# Fitting a minibinder to a helical protein from Heligmosomoides polygyrus

An exposed hydrophobic surface offers a binder something to bury, but when charged residues border it, covering the greasy part also brings the binder up against groups that prefer water. This site, on a leucine zipper with capping helix domain-containing protein from Heligmosomoides polygyrus, posed that problem: its helices presented tryptophans, phenylalanines and aliphatic side chains among lysines, arginines and acids. All structures and binding effects described here were computed rather than measured, and they may be mistaken.

Target sequence, possibly one domain of the protein: MQSRKRKISQLEESVKDLEKRIKDGAAQLKEQKKGKEAERTELLELYTRLQEEEKELSDRLSQYAEYDPEAIAQVKLRTEKAREDANRWTDNVFAIKKWCKSKFGIEEKVLDKQFEIPEDFDYVE

Starting minibinder, 87 residues: MSEDEEESEAEDFELFAAIMNGEEPTEEQIVRLADAFDNDPGFDVPPLIAPLGDQATEEEIKRLLALAIRLRTATIVKYEALSRFLA

In silico complex, binder last:
Amino acid sequence: MQSRKRKISQLEESVKDLEKRIKDGAAQLKEQKKGKEAERTELLELYTRLQEEEKELSDRLSQYAEYDPEAIAQVKLRTEKAREDANRWTDNVFAIKKWCKSKFGIEEKVLDKQFEIPEDFDYVE
Amino acid sequence: MSEDEEESEAEDFELFAAIMNGEEPTEEQIVRLADAFDNDPGFDVPPLIAPLGDQATEEEIKRLLALAIRLRTATIVKYEALSRFLA
């Protein structure tokens, strides 16, 4: 029981580290993105690698959850909360864009270009 | 409320204020803020916008937009990792 709890905690720390690494990569590529077409290909490759790392970590977490129903219940609760929070932030982005337009007359497509908000930016299922 | 929680909450508010004043956050700081917002459902854009009100500058609102985008990304990464764990 204690060994499993420690392993789950260690994997949770690894997830947080991956979140940091994804943020680092995105921020760095954003700085390099001034008008360079080849750098869009690098961004796609980085995103793909980070998705593969997330898959590997998720597979490892599954091994430990099969032996601890309480850990599975905790992960389910955290997963639903994370989805709700992601959608809350999606709503917040929409609201701030509307605020920019309402207060300063800035069109949403100008903001989308400036802040690199993709056209498929939408709620998480 | 414990002293550690009270000190941590004060640090999170100071970080948010610094970002709104133009300081560029590190990746560590973004993850910390995402955790703070996730743990407090009342800590959201409408309550954060209210103090800015009619006096908010275009620059302040754009900083809030940039921050919201980064916080959303951090939360999506967490969601995707957890979802794969359950699949």

The binder laid its long fourth helix along the target, with its second and third helices and nearby loops adding contacts. Every mutation was made in the binder, and each mutant was built from and compared with the incumbent, the best design up to that point.

## Glutamate 28 to tryptophan and phenylalanine 85 to tyrosine

Changing glutamate 28 to tryptophan and phenylalanine 85 to tyrosine left the ranking about the same, so the starting design remained the incumbent. Position 28, in the second helix, had no steady target contact with either side chain. Near the binder's C-terminus, Tyr85 still packed against the target's Leu61 and Val75. It gave up the backbone hydrogen bonds that Phe85 had made to the target's Ser58 and Ser62, and bonded instead to the backbone of Leu61.

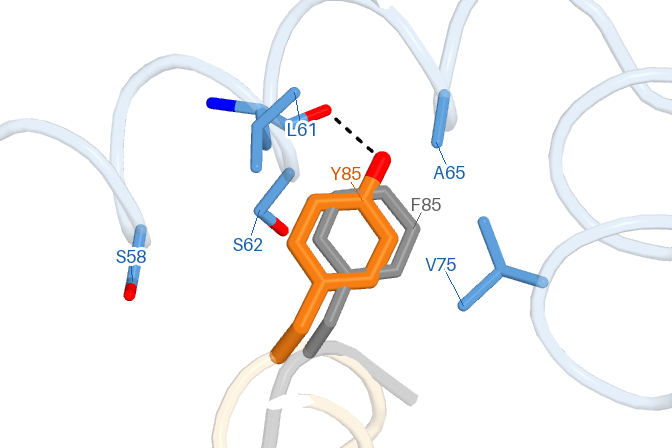
Phenylalanine 85 to tyrosine near target Ser58, Leu61, Ser62 and Val75, with the old side chain gray, the new one orange and target residues blue. Dashes in these pictures mark polar contacts in a single prediction; a bond that most other predictions lack is treated as absent in the text.

## Arginine 84 to glutamine

The arginine 84 to glutamine mutant ranked level with the incumbent and was set aside. Arg84, late in the fourth helix, had rested on the target's Glu54 and Lys55 and made a backbone hydrogen bond to its Ser58. Glutamine held no steady contact, which suggested that these interactions contributed little.

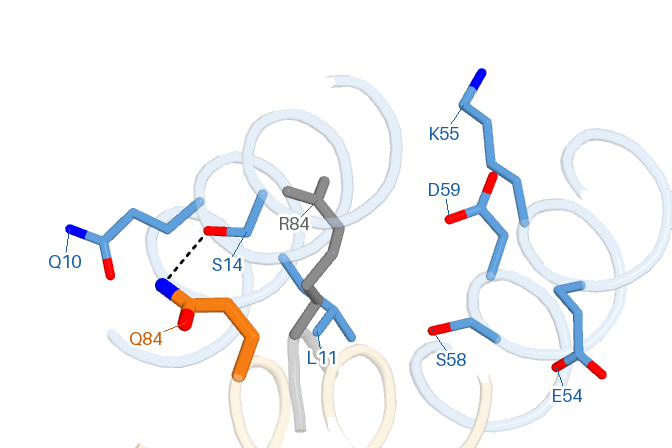
Arginine 84 to glutamine, with target Glu54, Lys55 and Ser58.

## Aspartate 38 to asparagine

Mutating aspartate 38 to asparagine gave a better predicted binder, which became the incumbent. In the second helix, Asp38 had pressed against the target's Asp85, placing like charges close together. Asn38 preserved that packing and a backbone hydrogen bond to the target's Lys81, while adding hydrogen bonds to its Arg88 and Trp89. An amide is nearly the same size as a carboxylate, but is neutral and can donate hydrogen bonds. Relief of repulsion, perhaps helped by the new bonds, probably explained the gain.

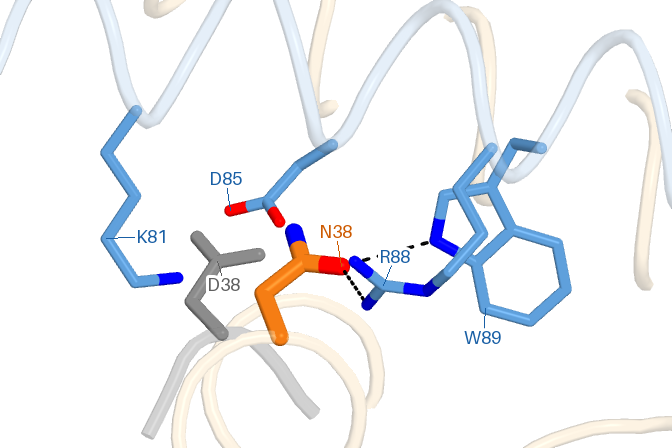
Aspartate 38 to asparagine, with target Lys81, Asp85, Arg88 and Trp89.

## Glutamine 55 to glutamate

The calculation was indifferent to glutamine 55 to glutamate, and the incumbent stood. Both versions of this loop residue only grazed the target's Lys103, so the new charge found no salt bridge. Binder Asn38 lost its hydrogen bond to target Arg88 without evident cost, a sign that this bond was dispensable.

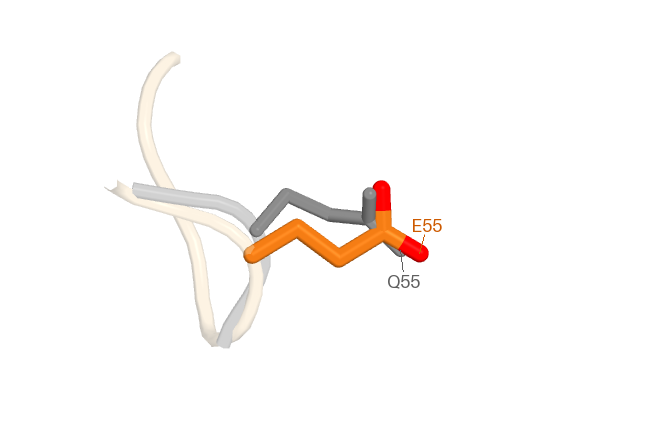
Glutamine 55 to glutamate, with no target residue near enough to draw.

## Phenylalanine 37 to glutamine

With phenylalanine 37 changed to glutamine, the mutant underperformed in silico and was rejected. Phe37, in the second helix, had packed on the target's Trp89, and Gln37 did too. The difference probably lay in the quality of the contact: a phenyl ring offers an indole a broad nonpolar surface, whereas a flexible amide offers less and is costly to take out of water.

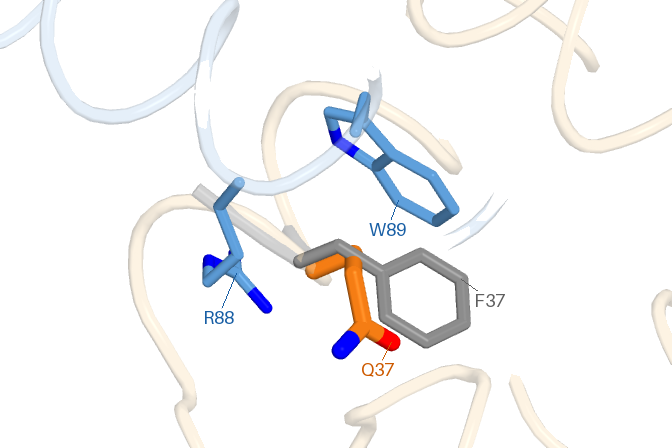
Phenylalanine 37 to glutamine, with target Arg88 and Trp89.

## Phenylalanine 37 to lysine and isoleucine 49 to phenylalanine

Combining phenylalanine 37 to lysine with isoleucine 49 to phenylalanine produced a far poorer predicted binder, which was discarded. Lys37 no longer held the target's Trp89. In the third helix, Phe49 lay against the target's Ile96, whereas Ile49 had lain against Trp99. The pose shifted, and binder Val45 also left Trp89. Uncovering that tryptophan was a plausible cause, although this mutant could not separate the two mutations.

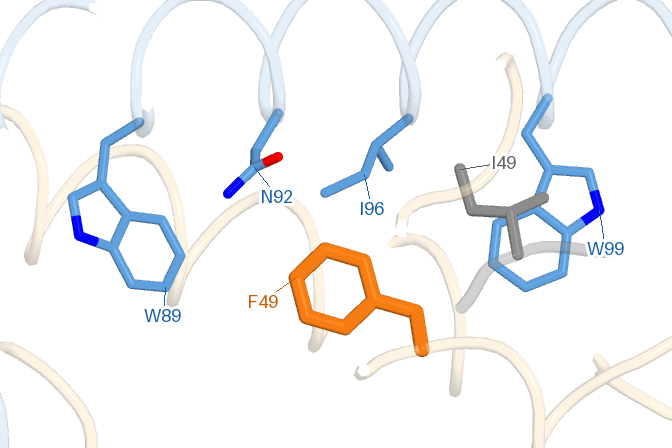
Isoleucine 49 to phenylalanine near target Trp89, Ile96 and Trp99, with the old binder overlaid on the new pose.

## Aspartate 54 to glutamate

Lengthening aspartate 54 to glutamate made no appreciable difference to the ranking and was not kept. Asp54, in the loop before the fourth helix, had made a backbone hydrogen bond to the target's Lys103. Glu54 merely brushed Lys103 and Trp99, and binder Ala56 came off Trp99. This loop apparently had some room to loosen.

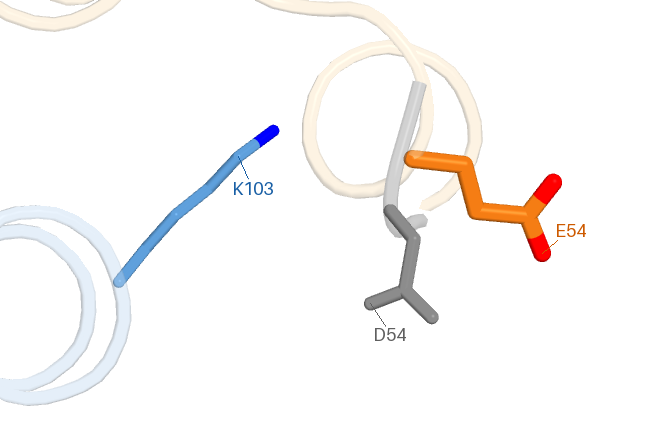
Aspartate 54 to glutamate, with target Lys103.

## Tyrosine 79 to methionine

Tyrosine 79 to methionine neither outperformed nor underperformed the incumbent in silico, so tyrosine stayed. From the fourth helix, Tyr79 had packed on the target's Thr79, Ala82, Arg83 and Val124 and hydrogen-bonded to the backbone of Glu125. Methionine lost Thr79 and the hydrogen bond but retained the rest. A flexible nonpolar chain seemed an adequate substitute for the ring.

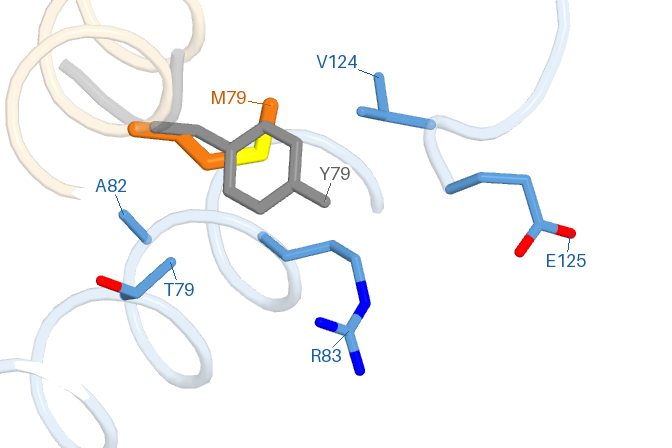
Tyrosine 79 to methionine, with target Thr79, Ala82, Arg83, Val124 and Glu125.

## Glutamate 28 to leucine and lysine 62 to leucine

The mutant carrying glutamate 28 to leucine and lysine 62 to leucine ranked alongside the incumbent and did not replace it. Position 28 again lacked a steady contact. Early in the fourth helix, Lys62 had hydrogen-bonded to the target's Gln114 and packed on its Phe115. Leucine kept only the packing, perhaps by standing in for the hydrocarbon portion of lysine.

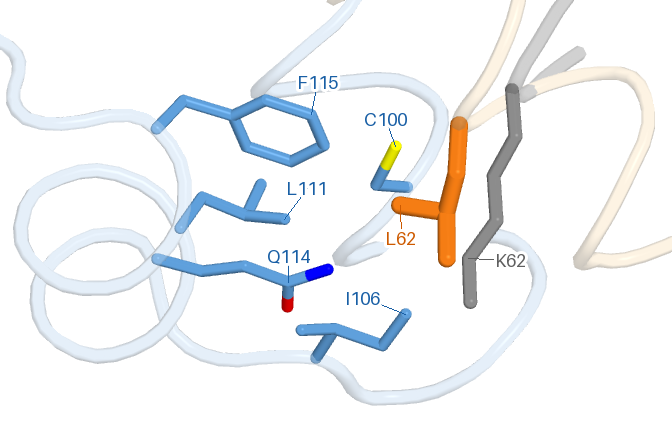
Lysine 62 to leucine, with target Leu111, Gln114 and Phe115.

## Leucine 71 to arginine

Leucine 71 to arginine was strongly disfavored by the calculation and was dropped. Leu71, midway along the fourth helix, had packed on the target's Trp89. Arginine still reached that ring, but the pose moved: binder Phe37 lost Trp89, and binder Asn38 lost the target's Lys81 and Asp85. Arginine can stack well on tryptophan, yet here its length and charge seemed to disrupt the nonpolar cluster and dislodge the second helix's contacts.

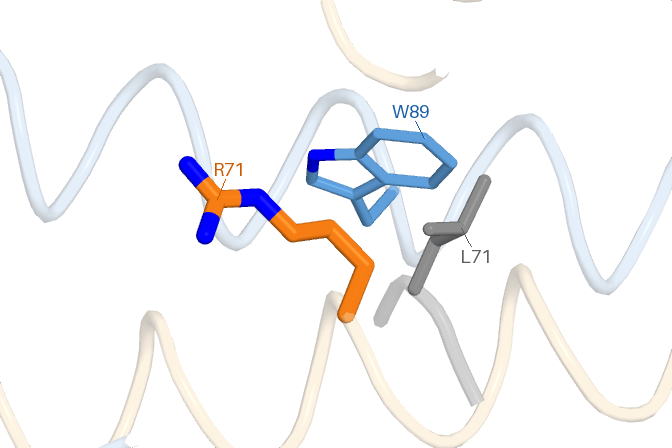
Leucine 71 to arginine, with target Trp89.

## Isoleucine 49 to methionine and alanine 68 to lysine

Together, isoleucine 49 to methionine and alanine 68 to lysine ranked lower, leaving the incumbent in place. Met49 preserved the contact with the target's Trp99. Ala68, in the fourth helix, had sat against target Trp89, while the longer lysine also reached Ile96 and hydrogen-bonded to Asn92. The pose shifted, pulling binder Val45 off Trp89 and binder Ala56 off Trp99. The added contacts may have come at the price of crowding, though either mutation could have contributed.

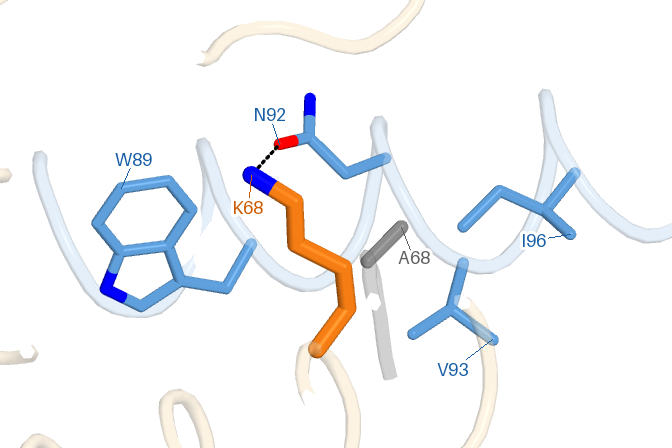
Alanine 68 to lysine, with target Trp89, Asn92, Val93 and Ile96.

## Isoleucine 49 to phenylalanine

On its own, isoleucine 49 to phenylalanine was about as good a predicted binder as the incumbent, which was retained. The ring made only glancing contact with the target's Trp99, where isoleucine had packed. Since this was tolerated, the large loss in the earlier double mutant pointed to Lys37, alone or in combination with Phe49.

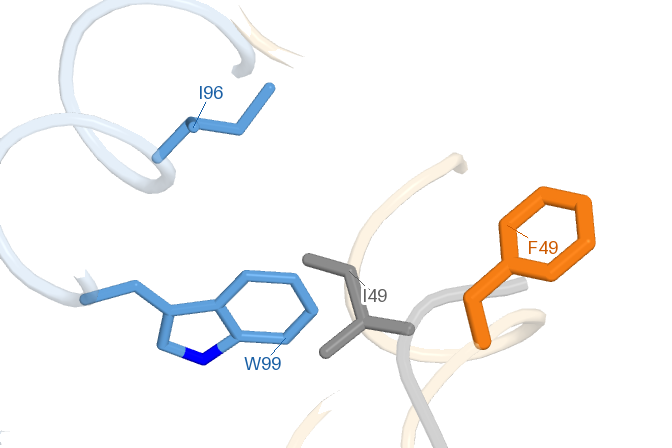
Isoleucine 49 to phenylalanine, with target Ile96 and Trp99.

## Lysine 62 to asparagine and leucine 65 to phenylalanine

The calculation disfavored lysine 62 to asparagine paired with leucine 65 to phenylalanine, and neither was carried forward. Asn62 stayed on the target's Phe115 but lost the hydrogen bond to Gln114. Leu65, in the fourth helix, had nestled among the target's Val93, Ile96, Lys97, Leu111 and Phe115; phenylalanine touched all of these and Ile117 as well. Because Leu62 had also lacked the Gln114 bond without penalty, an overfilled pocket at position 65 or poorer packing by polar Asn62 seemed likelier explanations.

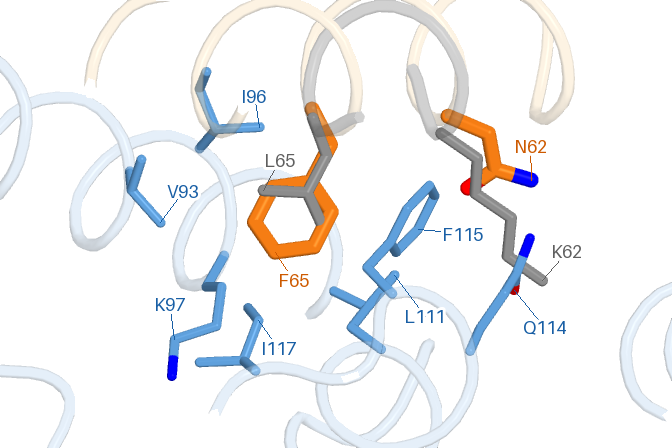
Leucine 65 to phenylalanine and lysine 62 to asparagine, with target Val93, Ile96, Leu111, Gln114 and Phe115.

## Isoleucine 49 to methionine

Isoleucine 49 to methionine alone left the ranking essentially unchanged and was not adopted. Methionine packed on the target's Trp99 much as isoleucine had. This implicated Lys68 in the earlier loss, although an effect specific to that pair remained possible.

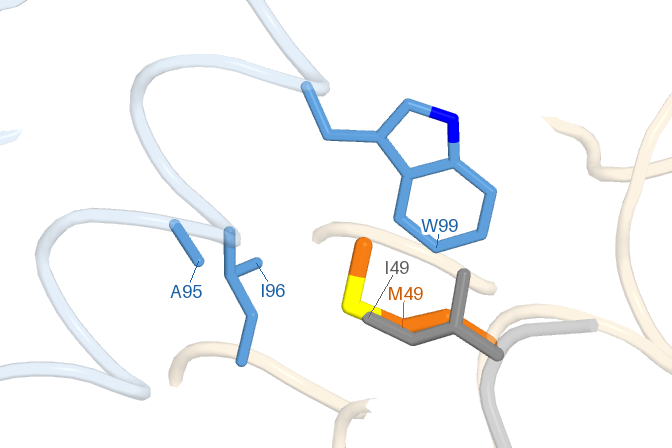
Isoleucine 49 to methionine, with target Ala95, Ile96 and Trp99.

## Isoleucine 61 to glutamate

Replacing isoleucine 61 with glutamate yielded a comparable predicted binder, and the incumbent held. Near the start of the fourth helix, Ile61 had packed on the target's Trp99, Cys100 and Phe104. Glutamate lost Cys100, kept both aromatic contacts and formed a salt bridge with the target's Lys103. Having a charged partner within reach may have offset the cost of placing an acid on this patch.

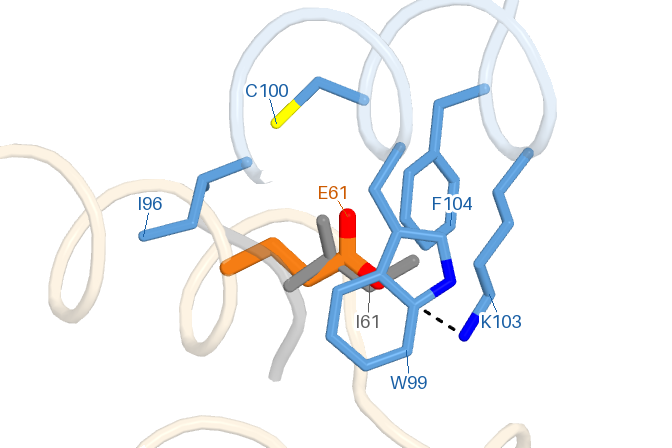
Isoleucine 61 to glutamate, with target Trp99, Cys100, Lys103 and Phe104.

## Isoleucine 61 to aspartate

The isoleucine 61 to aspartate mutant also performed on a par in silico, so isoleucine remained. The shorter acid paired with the target's Lys103 but kept only Phe104 among the old packing partners. Both acids were consistent with a position on the rim of the patch, where charge pairing could substitute for burial.

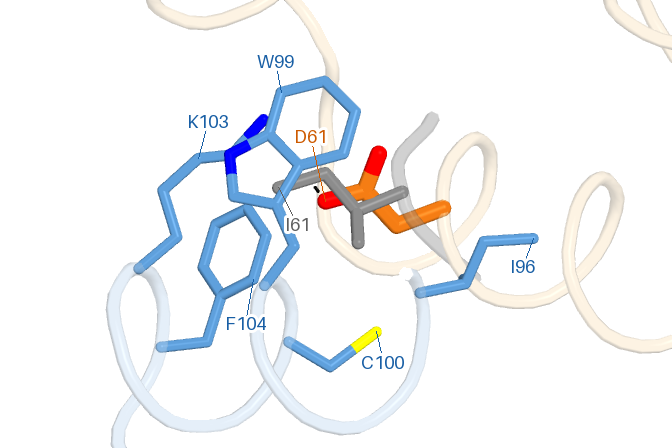
Isoleucine 61 to aspartate, with target Trp99, Cys100, Lys103 and Phe104.

## Alanine 81 to asparagine

Alanine 81 to asparagine ranked neither higher nor lower and was passed over. Neither residue at this fourth-helix position engaged the target steadily, so the added amide had no evident partner there.

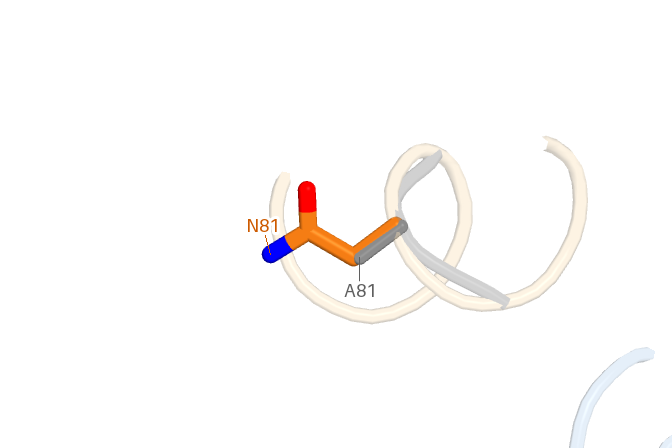
Alanine 81 to asparagine, with the old binder overlaid on the new pose and no target residue near enough to draw.

## Arginine 84 to tyrosine

For arginine 84 to tyrosine, the calculation showed no real preference, and arginine was kept. In the incumbent's model, Arg84 no longer had a steady target contact. Tyrosine only skimmed the target's Arg21, Ile22 and Gly25. As with glutamine, the result suggested a peripheral position.

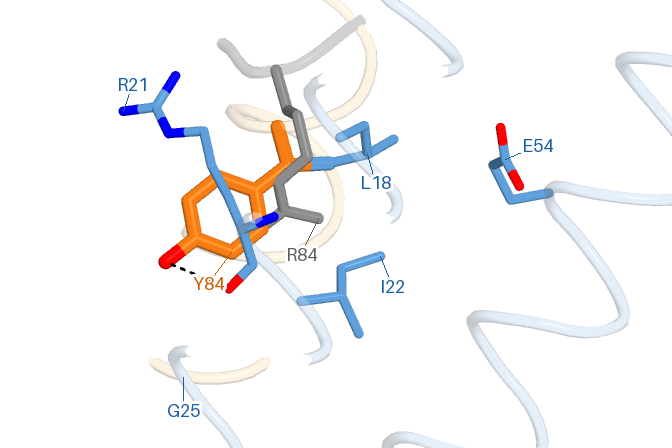
Arginine 84 to tyrosine, with target Arg21, Ile22, Gly25 and Glu54.

## Valine 45 to leucine and isoleucine 69 to leucine

The mutant with valine 45 to leucine and isoleucine 69 to leucine outperformed the incumbent in silico and took its place. In the third helix, Val45 had touched the target's Trp89, Asn92 and Ile96, whereas Leu45 retained only Asn92. In the fourth, Leu69 kept isoleucine's contacts with the target's Val93, Phe115 and Ile117 and extended to Phe121. Leucine branches farther from the backbone, which may have suited that pocket, and it generally favors helices more than valine or isoleucine does. Neither mutation was tested alone, so the credit belonged to the pair.

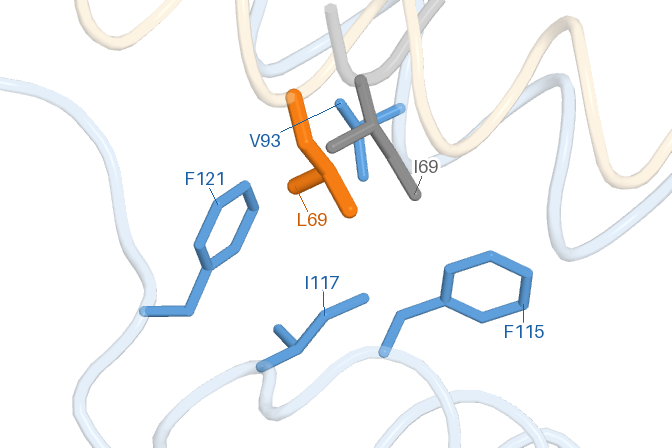
Isoleucine 69 to leucine, with target Val93, Phe115, Ile117 and Phe121.

## The final design

The best design carried aspartate 38 to asparagine, valine 45 to leucine and isoleucine 69 to leucine. It was a far better predicted binder than the starting design, and its interface was modelled with confidence.

Final sequence: MSEDEEESEAEDFELFAAIMNGEEPTEEQIVRLADAFNNDPGFDLPPLIAPLGDQATEEEIKRLLALALRLRTATIVKYEALSRFLA

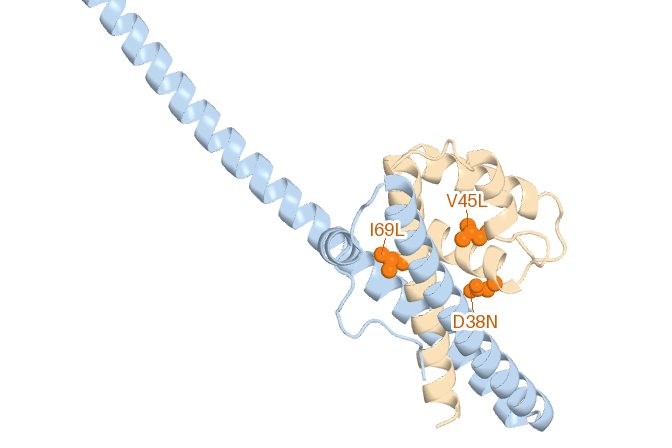
The final complex, with the target pale blue, the binder pale orange and the side chains that differ from the start shown as orange spheres.

## What this target wants from a binder

The predictions favored a close nonpolar cover for the target's Trp89, supplied by binder Phe37, Ala68 and Leu71. Glutamine at 37 and arginine at 71 were disfavored, as were double mutants with lysine at 37 or 68. Beside the target's Asp85, the calculation preferred a neutral amide to an acid at binder position 38.

The hydrophobic surface around the target's Val93, Ile96, Phe115 and Phe121 was best served by binder Leu65 and Leu69, the latter introduced together with Leu45. Phenylalanine at 65 combined with asparagine at 62 was a pairing to avoid. Binder Arg72, against target Trp89, Thr90 and Phe121, and binder Leu82 and Leu86, around target Thr79, also carried the modelled interface but were never varied.

The edges were more permissive. Binder position 49 accepted other hydrophobic side chains, 61 accepted acids that paired with target Lys103, and 79 accepted methionine, while the changes tried at 28, 54, 55, 81, 84 and 85 brought no gain. Overall, the predictions favored well-fitted nonpolar side chains in the center, no new charge against Trp89, and no like charge facing the target's Asp85.